# Reading a nanobody interface, substitution by substitution

The target is a Holliday junction resolvase from Bacillales: MKTILFEIMGEPVAQGRPRAGKTFTGKTVLYDPLKSRDFKQYVKLVASQNAPKELIKGPIYLFIDVYRSTPKVLQTKPKQALIENGELRPTSKPDVDNYVKGVKDGLNKIIWQDDSQVVELTVRKFYSLSPRVVVCIKY

The starting binder is a nanobody of 117 residues: QWQLVESGGGLVQAGGSLRLSCTASGFTVENRQMGWYRQTAGNEREWVAFIYGQGGTHYADSVKGRFTISRDNAKNTVYLQMNSLKPEDTAVYYCAAGRADLRGRSWGQGTPVTVSS

Computed backbone of the complex, before any changes:
């Protein structure tokens, strides 16, 4: 079984969140991916830099860990220890499954041919002072 | 068994250069997203640079144009070339790889860099 693993730095964006300023115009825009409000486009950029030579053609086992920014009220040493142990987790919206579509849309046709190839999906959400999405693809 | 060993840190005057090395054992750096981070006392580790599996690179704004990440697959080593160093670059520098358990990163012990004015 082969593995592709990469990190997408920046605040994760869930489906259903308004996308400020999203417009497709055909012009090439050079901008900082960490400040992009088009999360799907950013996922595609990072995924393309980690893609296999050929699209994966078979069952995909997909794992997504979402790290949301730690709220300031939780930035105390005791609470940071709990966060690092995975014991203090986000229990507020966005719902954990709302992150999945934006990530999968960014991987489709870049890592694998069709989303229907995903036969198992695990998604988890955590806090971090280093907000990011970690993607692990086993095939 | 994954190990990362950073080296090449030291004391340097502002405007100077250093090259950090990160040698991996127990896994290969080839075709893997690898990163450099840095940490000052009392703060969380700050992302500095990634080299992606296909060789593309991505830098934090604070170091863009001054730092270059690269890799040598034959030596299983990732480098950070740091040019035009500033006192604000003073930190302990860490190399990292993502872990299969998805809950963290494999870190080295770090290599301290001090930039004096």
């Amino acid at each position: 079984m082969k593995t592709i693993l990469f990190e997408i730095m920046g605040e994760p964006v869930a489906q259903g969140r308004p996308r400020a300023g999203k417009t497709f115009t055909g012009k090439t825009v050079l901008y900082d991916p960490l400040k992009s409000r088009d999360f799907k486009q950013y996922v595609k950029l990072v995924a393309s830099q980690n893609a296999p030579k050929e699209l994966i053609k078979g069952p995909i086992y997909l794992f997504i860990d979402v790290y949301r920014s730690t709220p300031k009220v939780l930035q105390t040493k005791p609470k940071q220890a709990l966060i690092e142990n995975g014991e203090l987790r986000p229990t507020s919206k966005p719902d954990v499954d709302n992150y999945v579509k934006g990530v999968k849309d960014g991987l489709n046709k870049i890592i694998w041919q069709d989303d229907s190839q995903v036969v198992e999906l695990t998604v988890r959400k955590f806090y971090s002072l280093s907000p990011r999405v970690v993607v692990c693809i086993k095939y | 068994q994954w190990q990362l060993v950073e080296s090449g840190g030291g004391l340097v005057q502002a405007g100077g250069s250093l090259r950090l090395s990160c040698t991996a054992s127990g896994f290969t750096v080839e075709n893997r997203q690898m990163g450099w981070y840095r940490q000052t006392a009392g703060n969380e580790r700050e992302w500095v640079a990634f080299i992606y599996g296909q060789g593309g690179t991505h830098y934090a704004d604070s170091v863009k144009g001054r730092f270059t990440i690269s890799r040598d697959n034959a030596k299983n080593t990732v480098y950070l070339q740091m040019n035009s160093l500033k006192p604000e670059d003073t930190a302990v520098y860490y190399c990292a790889a993502g872990r299969a358990d998805l809950r963290g990163r494999s870190w080295g012990q770090g290599t301290p860099v001090t930039v004096s004015s």

The site spans target strands bearing Leu5, Phe6, Glu7, Met9, Phe63 and Cys136, along with a helical stretch from Tyr42 to Asn50. The binder meets it with its three variable loops, CDR1 to CDR3, and a few framework residues. Numbering runs sequentially along each chain and follows no antibody scheme.

All structures and binding effects here are computed, and none has been tested experimentally.

## 1. G98L

With G98L, predicted affinity improves greatly over the starting design. Gly98, in the binder's CDR3, only grazes target Leu5, whereas leucine rests against Leu5, Phe6 and Glu7. It probably fills space that glycine leaves empty beside this strand.

Elsewhere, binder Gln33 trades a hydrogen bond with target Asn50 for one with Glu7, binder Tyr52 reaches target Phe6, and binder Gly53 loses its backbone bonds to the helix. This candidate becomes the running best.

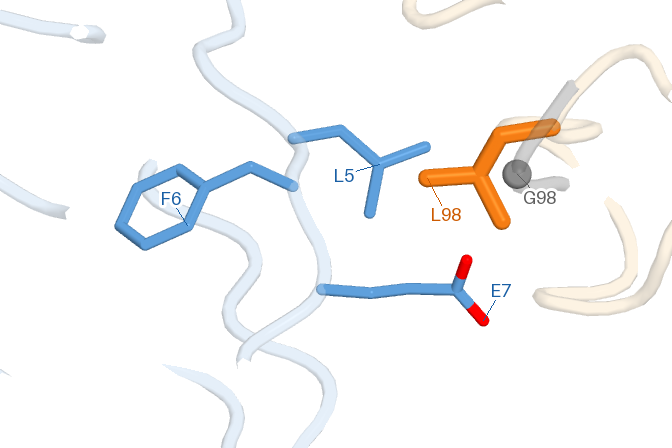
G98L beside target Leu5, Phe6 and Glu7, with the old side chain in gray, the new one in orange and target residues in blue. Here and below, any dashes link polar atoms that lie close in one sampled model; the discussion ignores those that don't recur across predictions.

## 2. Q33V

If you make Q33V, predicted binding drops sharply. Gln33, in the binder's CDR1, hydrogen-bonds to both the backbone and the side chain of target Glu7. Valine's short, nonpolar side chain can make neither bond, which may be why the candidate has no reliable binding pose. Glutamine stays.

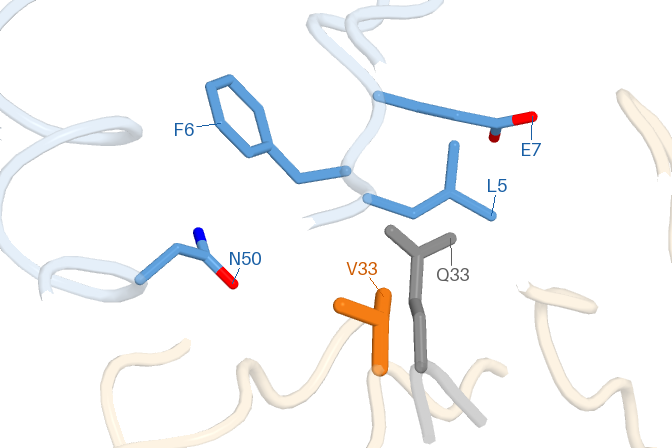
Q33V with target Leu5, Phe6, Glu7 and Asn50.

## 3. L98H

The computed effect of L98H is strongly unfavorable for binding. Leucine lies along target Leu5, Phe6 and Glu7, but with histidine the binder cannot be placed with confidence. A flat, polar ring plausibly suits this spot less well than a branched hydrocarbon. The running best keeps leucine.

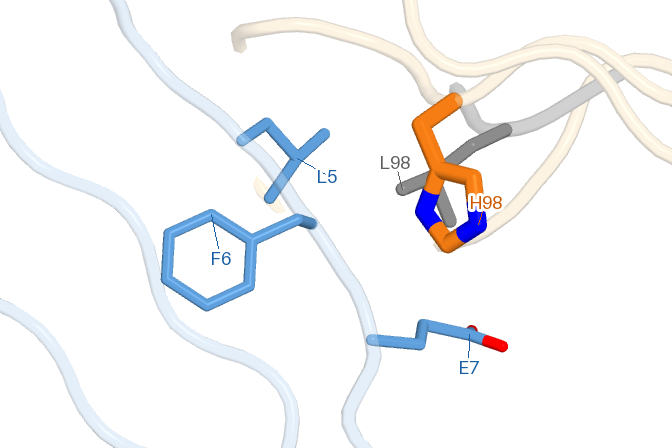
L98H with target Leu5, Phe6 and Glu7.

## 4. F50M+R103Q

Set against the running best, F50M+R103Q is predicted to bind far worse. In CDR2, binder Phe50 covers target Glu7 and Met9, while methionine only brushes Glu7. In CDR3, glutamine removes a positive charge near target Arg124 but finds no lasting contact. Binder Arg105 also stops leaning on target Arg132.

Losing the aromatic ring is a possible cause, though the two effects cannot be separated. Neither substitution is kept.

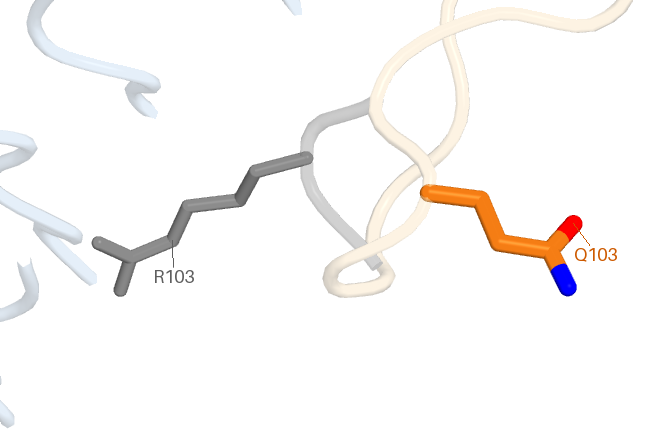
R103Q, with the old binder laid onto the new pose and no target residue close enough to draw.

## 5. Q33E+H58N

With Q33E+H58N, modeled affinity falls far below the running best, and the pair is dropped. No convincing pose emerges. Glutamate would put a negative charge beside target Glu7, where glutamine makes hydrogen bonds. Asparagine removes the CDR2 histidine ring that sits against target Tyr42. Either change could be responsible.

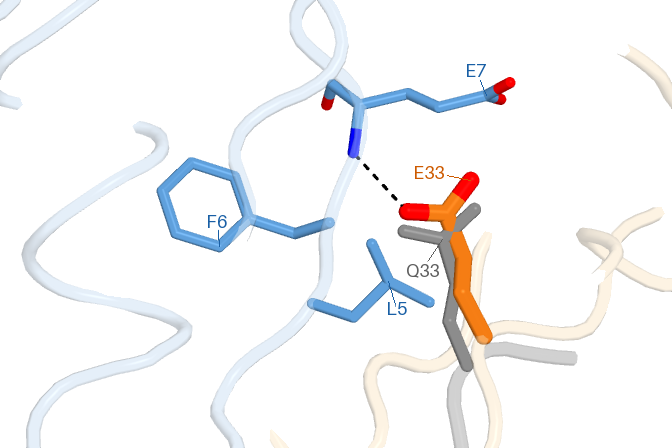
Q33E with target Leu5, Phe6 and Glu7.

## 6. R105K

Make R105K, and predicted binding goes up. Arginine at this CDR3 position forms a salt bridge with target Glu7 but also presses against target Arg132, another positive residue. Lysine keeps the bridge and, though still near Arg132, no longer lies against it. Less crowding between like charges may explain the gain. This candidate is the new running best.

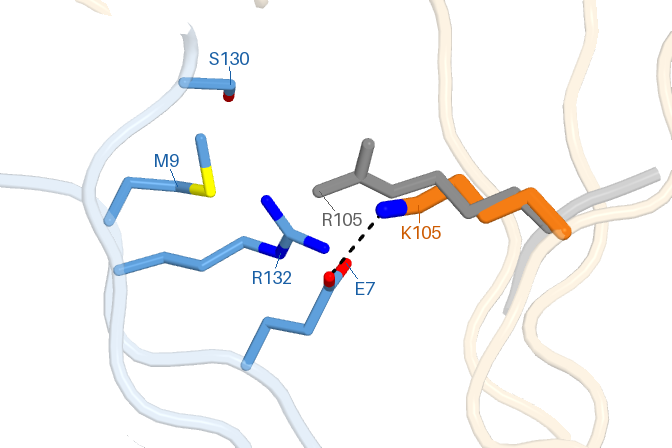
R105K with target Glu7, Met9, Ser130 and Arg132.

## 7. Q33L

Q33L has a strongly unfavorable effect on predicted binding and is set aside. Leucine is close to glutamine in size, yet its side chain cannot hydrogen-bond to target Glu7, and the binder's placement becomes uncertain. Together with the valine result, this suggests that binder position 33 needs the polar amide as well as the bulk.

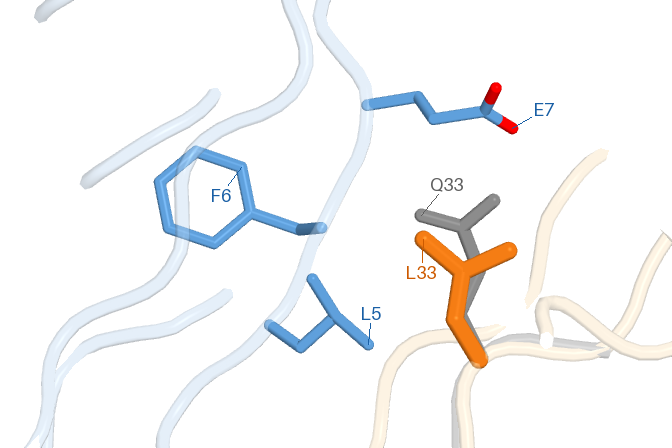
Q33L laid onto the earlier design's pose, with target Leu5, Phe6 and Glu7.

## 8. Q54K+G56N

The Q54K+G56N candidate is expected to bind far worse than the running best. In CDR2, binder Gln54 touches target Asn50, and binder Gly56 shares a backbone hydrogen bond with target Gln49. The substituted binder has no dependable pose. Glycine may permit a loop shape that other residues resist, but the added charge could also matter. Both changes are discarded.

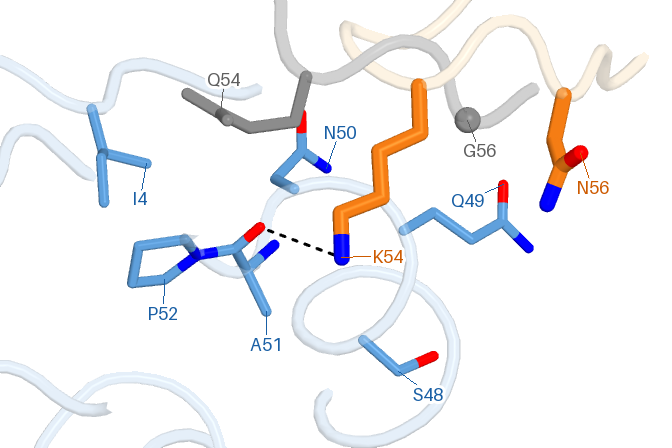
Q54K+G56N with target Ile4 and the stretch from Ser48 to Pro52.

## 9. L102D+R103F

With L102D+R103F, predicted affinity improves over the running best. By this stage, binder position 102 holds no steady contact as either leucine or aspartate. Its CDR3 neighbor Arg103 lies against target Phe63 and Asp65 and forms a salt bridge with the latter, but sits near positive Arg124.

Phenylalanine gives up the bridge, keeps the packing and extends it to target Leu5, Val134 and Cys136. Covering this largely hydrophobic patch is a likely benefit, although neither substitution is tried alone. Both are carried forward.

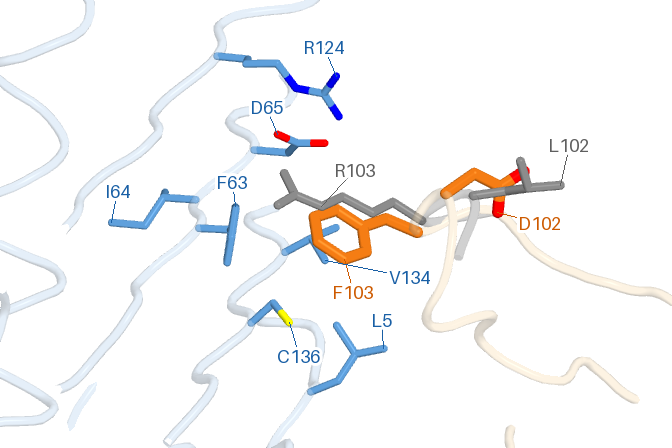
L102D+R103F with target Leu5, Phe63, Asp65, Arg124, Val134 and Cys136.

## 10. G56Q+R99L

If you introduce G56Q+R99L, computed binding falls steeply. Binder Gly56 supplies a backbone bond to target Gln49, while binder Arg99, in CDR3, only skims target Leu5. Replacing glycine may again disturb CDR2, but without a trustworthy pose the contacts cannot settle the cause. The running best is unchanged.

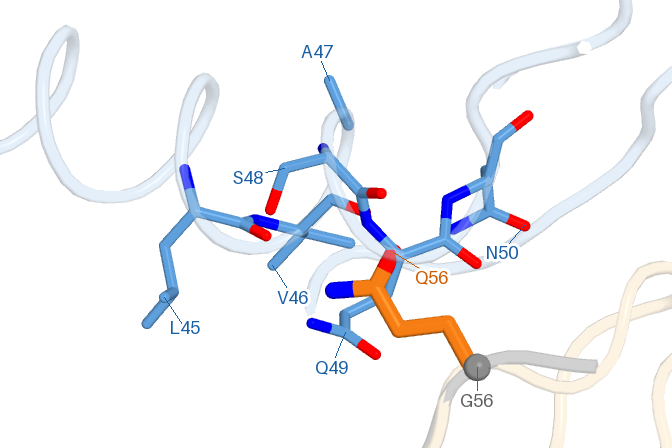
G56Q laid onto the earlier design's pose, with target Leu45 through Asn50.

## 11. Y52N

The modeled effect of Y52N is strongly unfavorable for binding. The CDR2 tyrosine spans target Phe6, Gln49 and Asn50, linking strand and helix, whereas asparagine reaches only Asn50. Binder Gly56 and Thr57 lose their backbone bonds to target Gln49, and binder His58 moves from target Tyr42 to Val46. The ring seems to help seat the whole loop, and it stays.

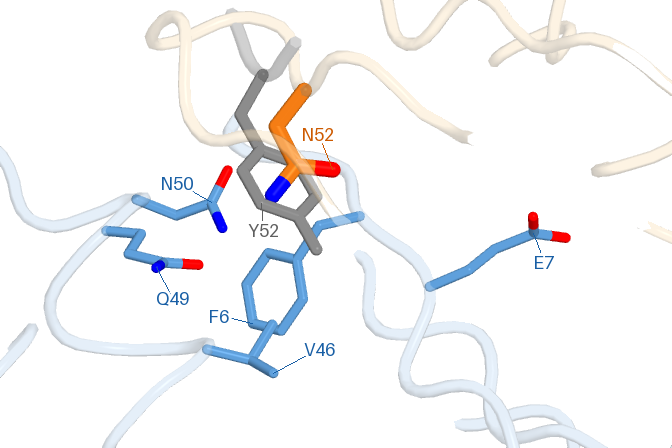
Y52N with target Phe6, Glu7, Val46, Gln49 and Asn50.

## 12. Y52W+T57Q

Compared with the running best, Y52W+T57Q is predicted to bind worse. Tryptophan retains tyrosine's partners, adds target Val46 and hydrogen-bonds to the backbone of Glu7. However, binder Gln57 scarcely reaches target Gln49, and the backbone bonds from CDR2 positions 56 and 57 both disappear. The new contacts may not repay that loss. The pair is not adopted.

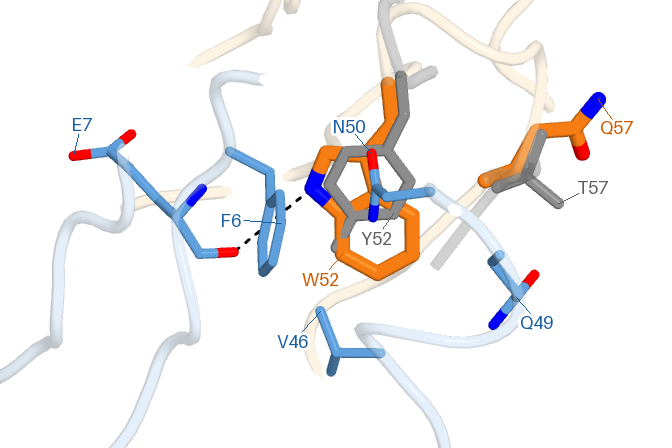
Y52W+T57Q with target Phe6, Glu7, Val46, Gln49 and Asn50.

## 13. F103T

With F103T, predicted affinity is greatly diminished. Phenylalanine covers the target patch around Leu5, Phe63 and Val134, while the small, polar threonine holds no stable contact. Binder Gln33 also loses its packing against target Phe6. This single substitution supports an important role for the ring, which the running best retains.

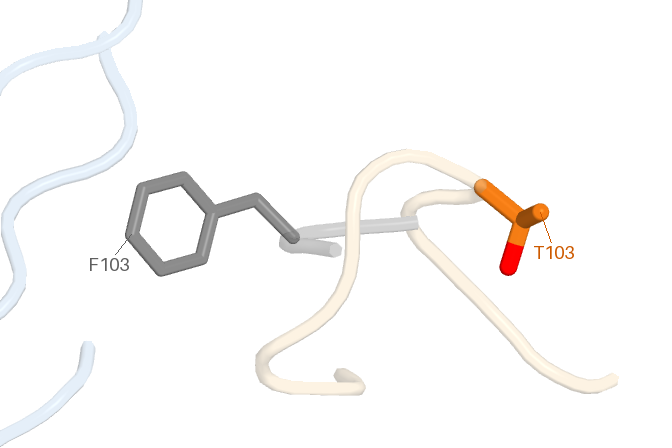
F103T, with the old binder laid onto the new pose and no target residue near enough to show.

## 14. F50I+G56D

Make F50I+G56D, and modeled binding goes down. Isoleucine keeps contact with target Met9 but loses Glu7. Aspartate rests against target Gln49 without glycine's backbone bond.

Binder Tyr52 gains contact with target Val46 and a bond to the Glu7 backbone, and binder Gln54 bonds to the backbone of target Asn50. These additions apparently fail to compensate, and neither substitution is kept.

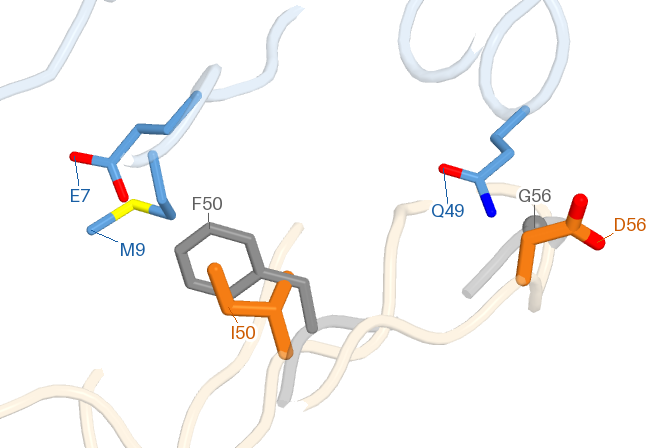
F50I+G56D with target Glu7, Met9 and Gln49.

## 15. Y52W+Q54L

The predicted effect of Y52W+Q54L is unfavorable for binding. Tryptophan again adds target Val46 and a bond to the Glu7 backbone, while leucine touches target Ala51 as well as Asn50. Binder Gly56 and Thr57 lose their bonds to target Gln49. Both tryptophan candidates share that loss, hinting that the larger ring displaces the loop, though each carries a second change. The running best stands.

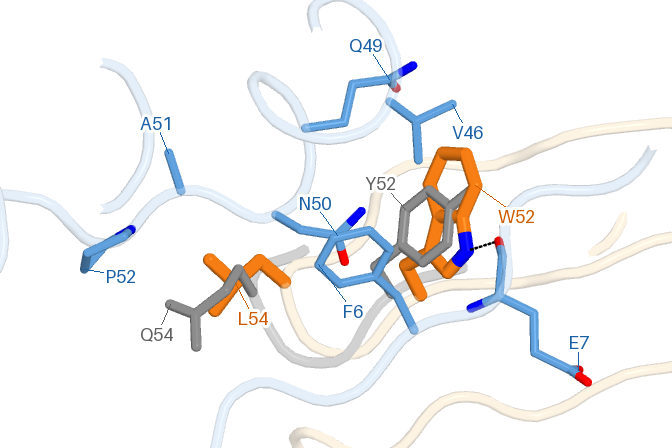
Y52W+Q54L with target Phe6, Glu7, Val46 and Gln49 through Pro52.

## 16. L98K

The L98K candidate is expected to bind far worse than the running best. Lysine still touches target Leu5 and Glu7 and even forms a salt bridge with Glu7, but it loses Phe6 and the binder shifts. As with histidine, a polar group seems a poor replacement for close hydrophobic packing. Leucine remains.

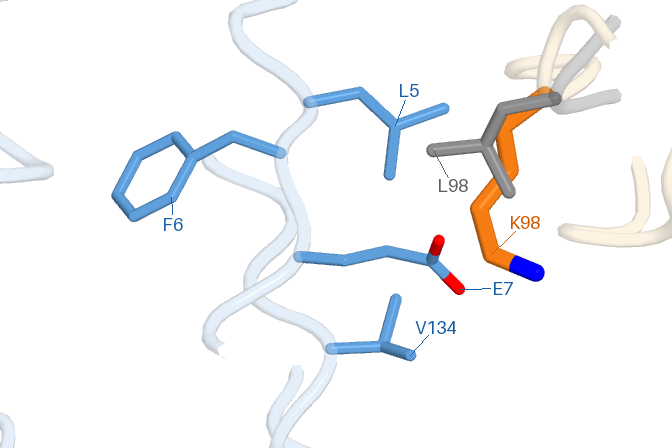
L98K with target Leu5, Phe6, Glu7 and Val134.

## 17. H58G+F103V

With H58G+F103V, computed affinity drops far below the running best. Glycine gives up histidine's contact with target Tyr42, and valine reaches only Val134 of the target's hydrophobic patch.

The binder shifts, losing its backbone bonds to target Gln49 and bringing its framework Glu44 near the like charge of target Glu84. Binder Tyr52 does gain contacts with target Glu7 and Val46. Both smaller residues may contribute to the decline, and neither is retained.

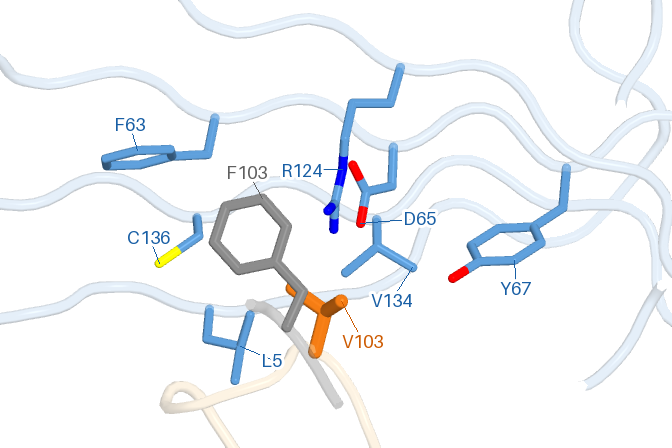
F103V with target Leu5, Phe63, Asp65, Tyr67, Arg124, Val134 and Cys136.

## 18. K105N

If you make K105N, predicted binding stays about the same. Asparagine loses the salt bridge and only brushes target Glu7, but it also removes a positive charge near target Arg132. The lost attraction and the relieved repulsion may roughly cancel. The running best keeps lysine.

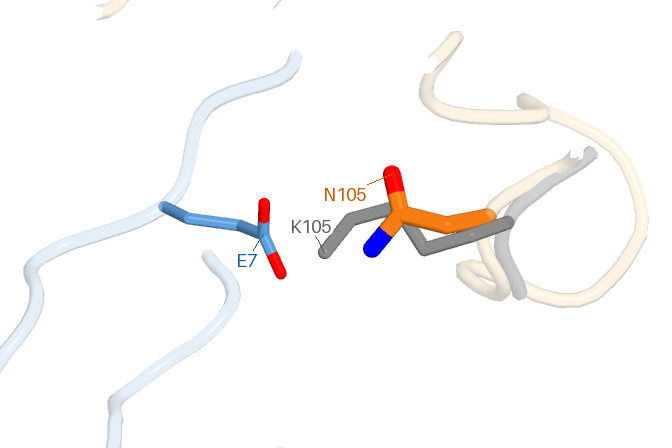
K105N with target Glu7.

## The resulting design

The best design overall is candidate 9, which carries G98L+L102D+R103F+R105K. It is predicted to bind far better than the start, and its interface is modeled with confidence.

Its sequence is: QWQLVESGGGLVQAGGSLRLSCTASGFTVENRQMGWYRQTAGNEREWVAFIYGQGGTHYADSVKGRFTISRDNAKNTVYLQMNSLKPEDTAVYYCAALRADDFGKSWGQGTPVTVSS

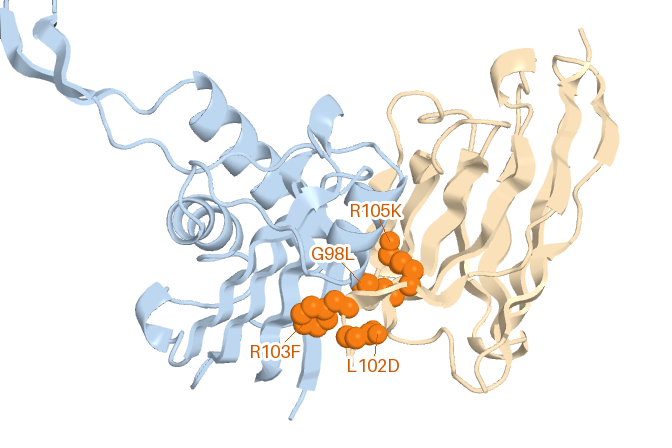
The final complex, with the target in pale blue, the binder in pale orange and side chains that differ from the start as orange spheres.

## What this target wants

The predictions favor two hydrophobic anchors in the binder's CDR3: leucine at 98, against target Leu5, Phe6 and Glu7, and phenylalanine at 103, over target Leu5, Phe63, Val134 and Cys136. In CDR1 they favor glutamine at 33, a neutral amide that hydrogen-bonds to target Glu7. Binder position 105 is more tolerant: lysine does better than arginine, and asparagine about matches lysine without a salt bridge.

In CDR2, the favored arrangement has tyrosine at 52 bridging strand and helix, with the backbone of Gly56 and Thr57 bonded to target Gln49. Binder Phe50 and His58 add ring contacts with target Met9 and Tyr42, respectively. Apart from Tyr52, the evidence for this loop comes only from paired substitutions.

The predictions argue against polar or charged residues at binder position 98, small ones at 103, nonpolar ones at 33, and changes that pull CDR2 off target Gln49. They favor preserving this fit over adding a salt bridge or a larger ring that disturbs it.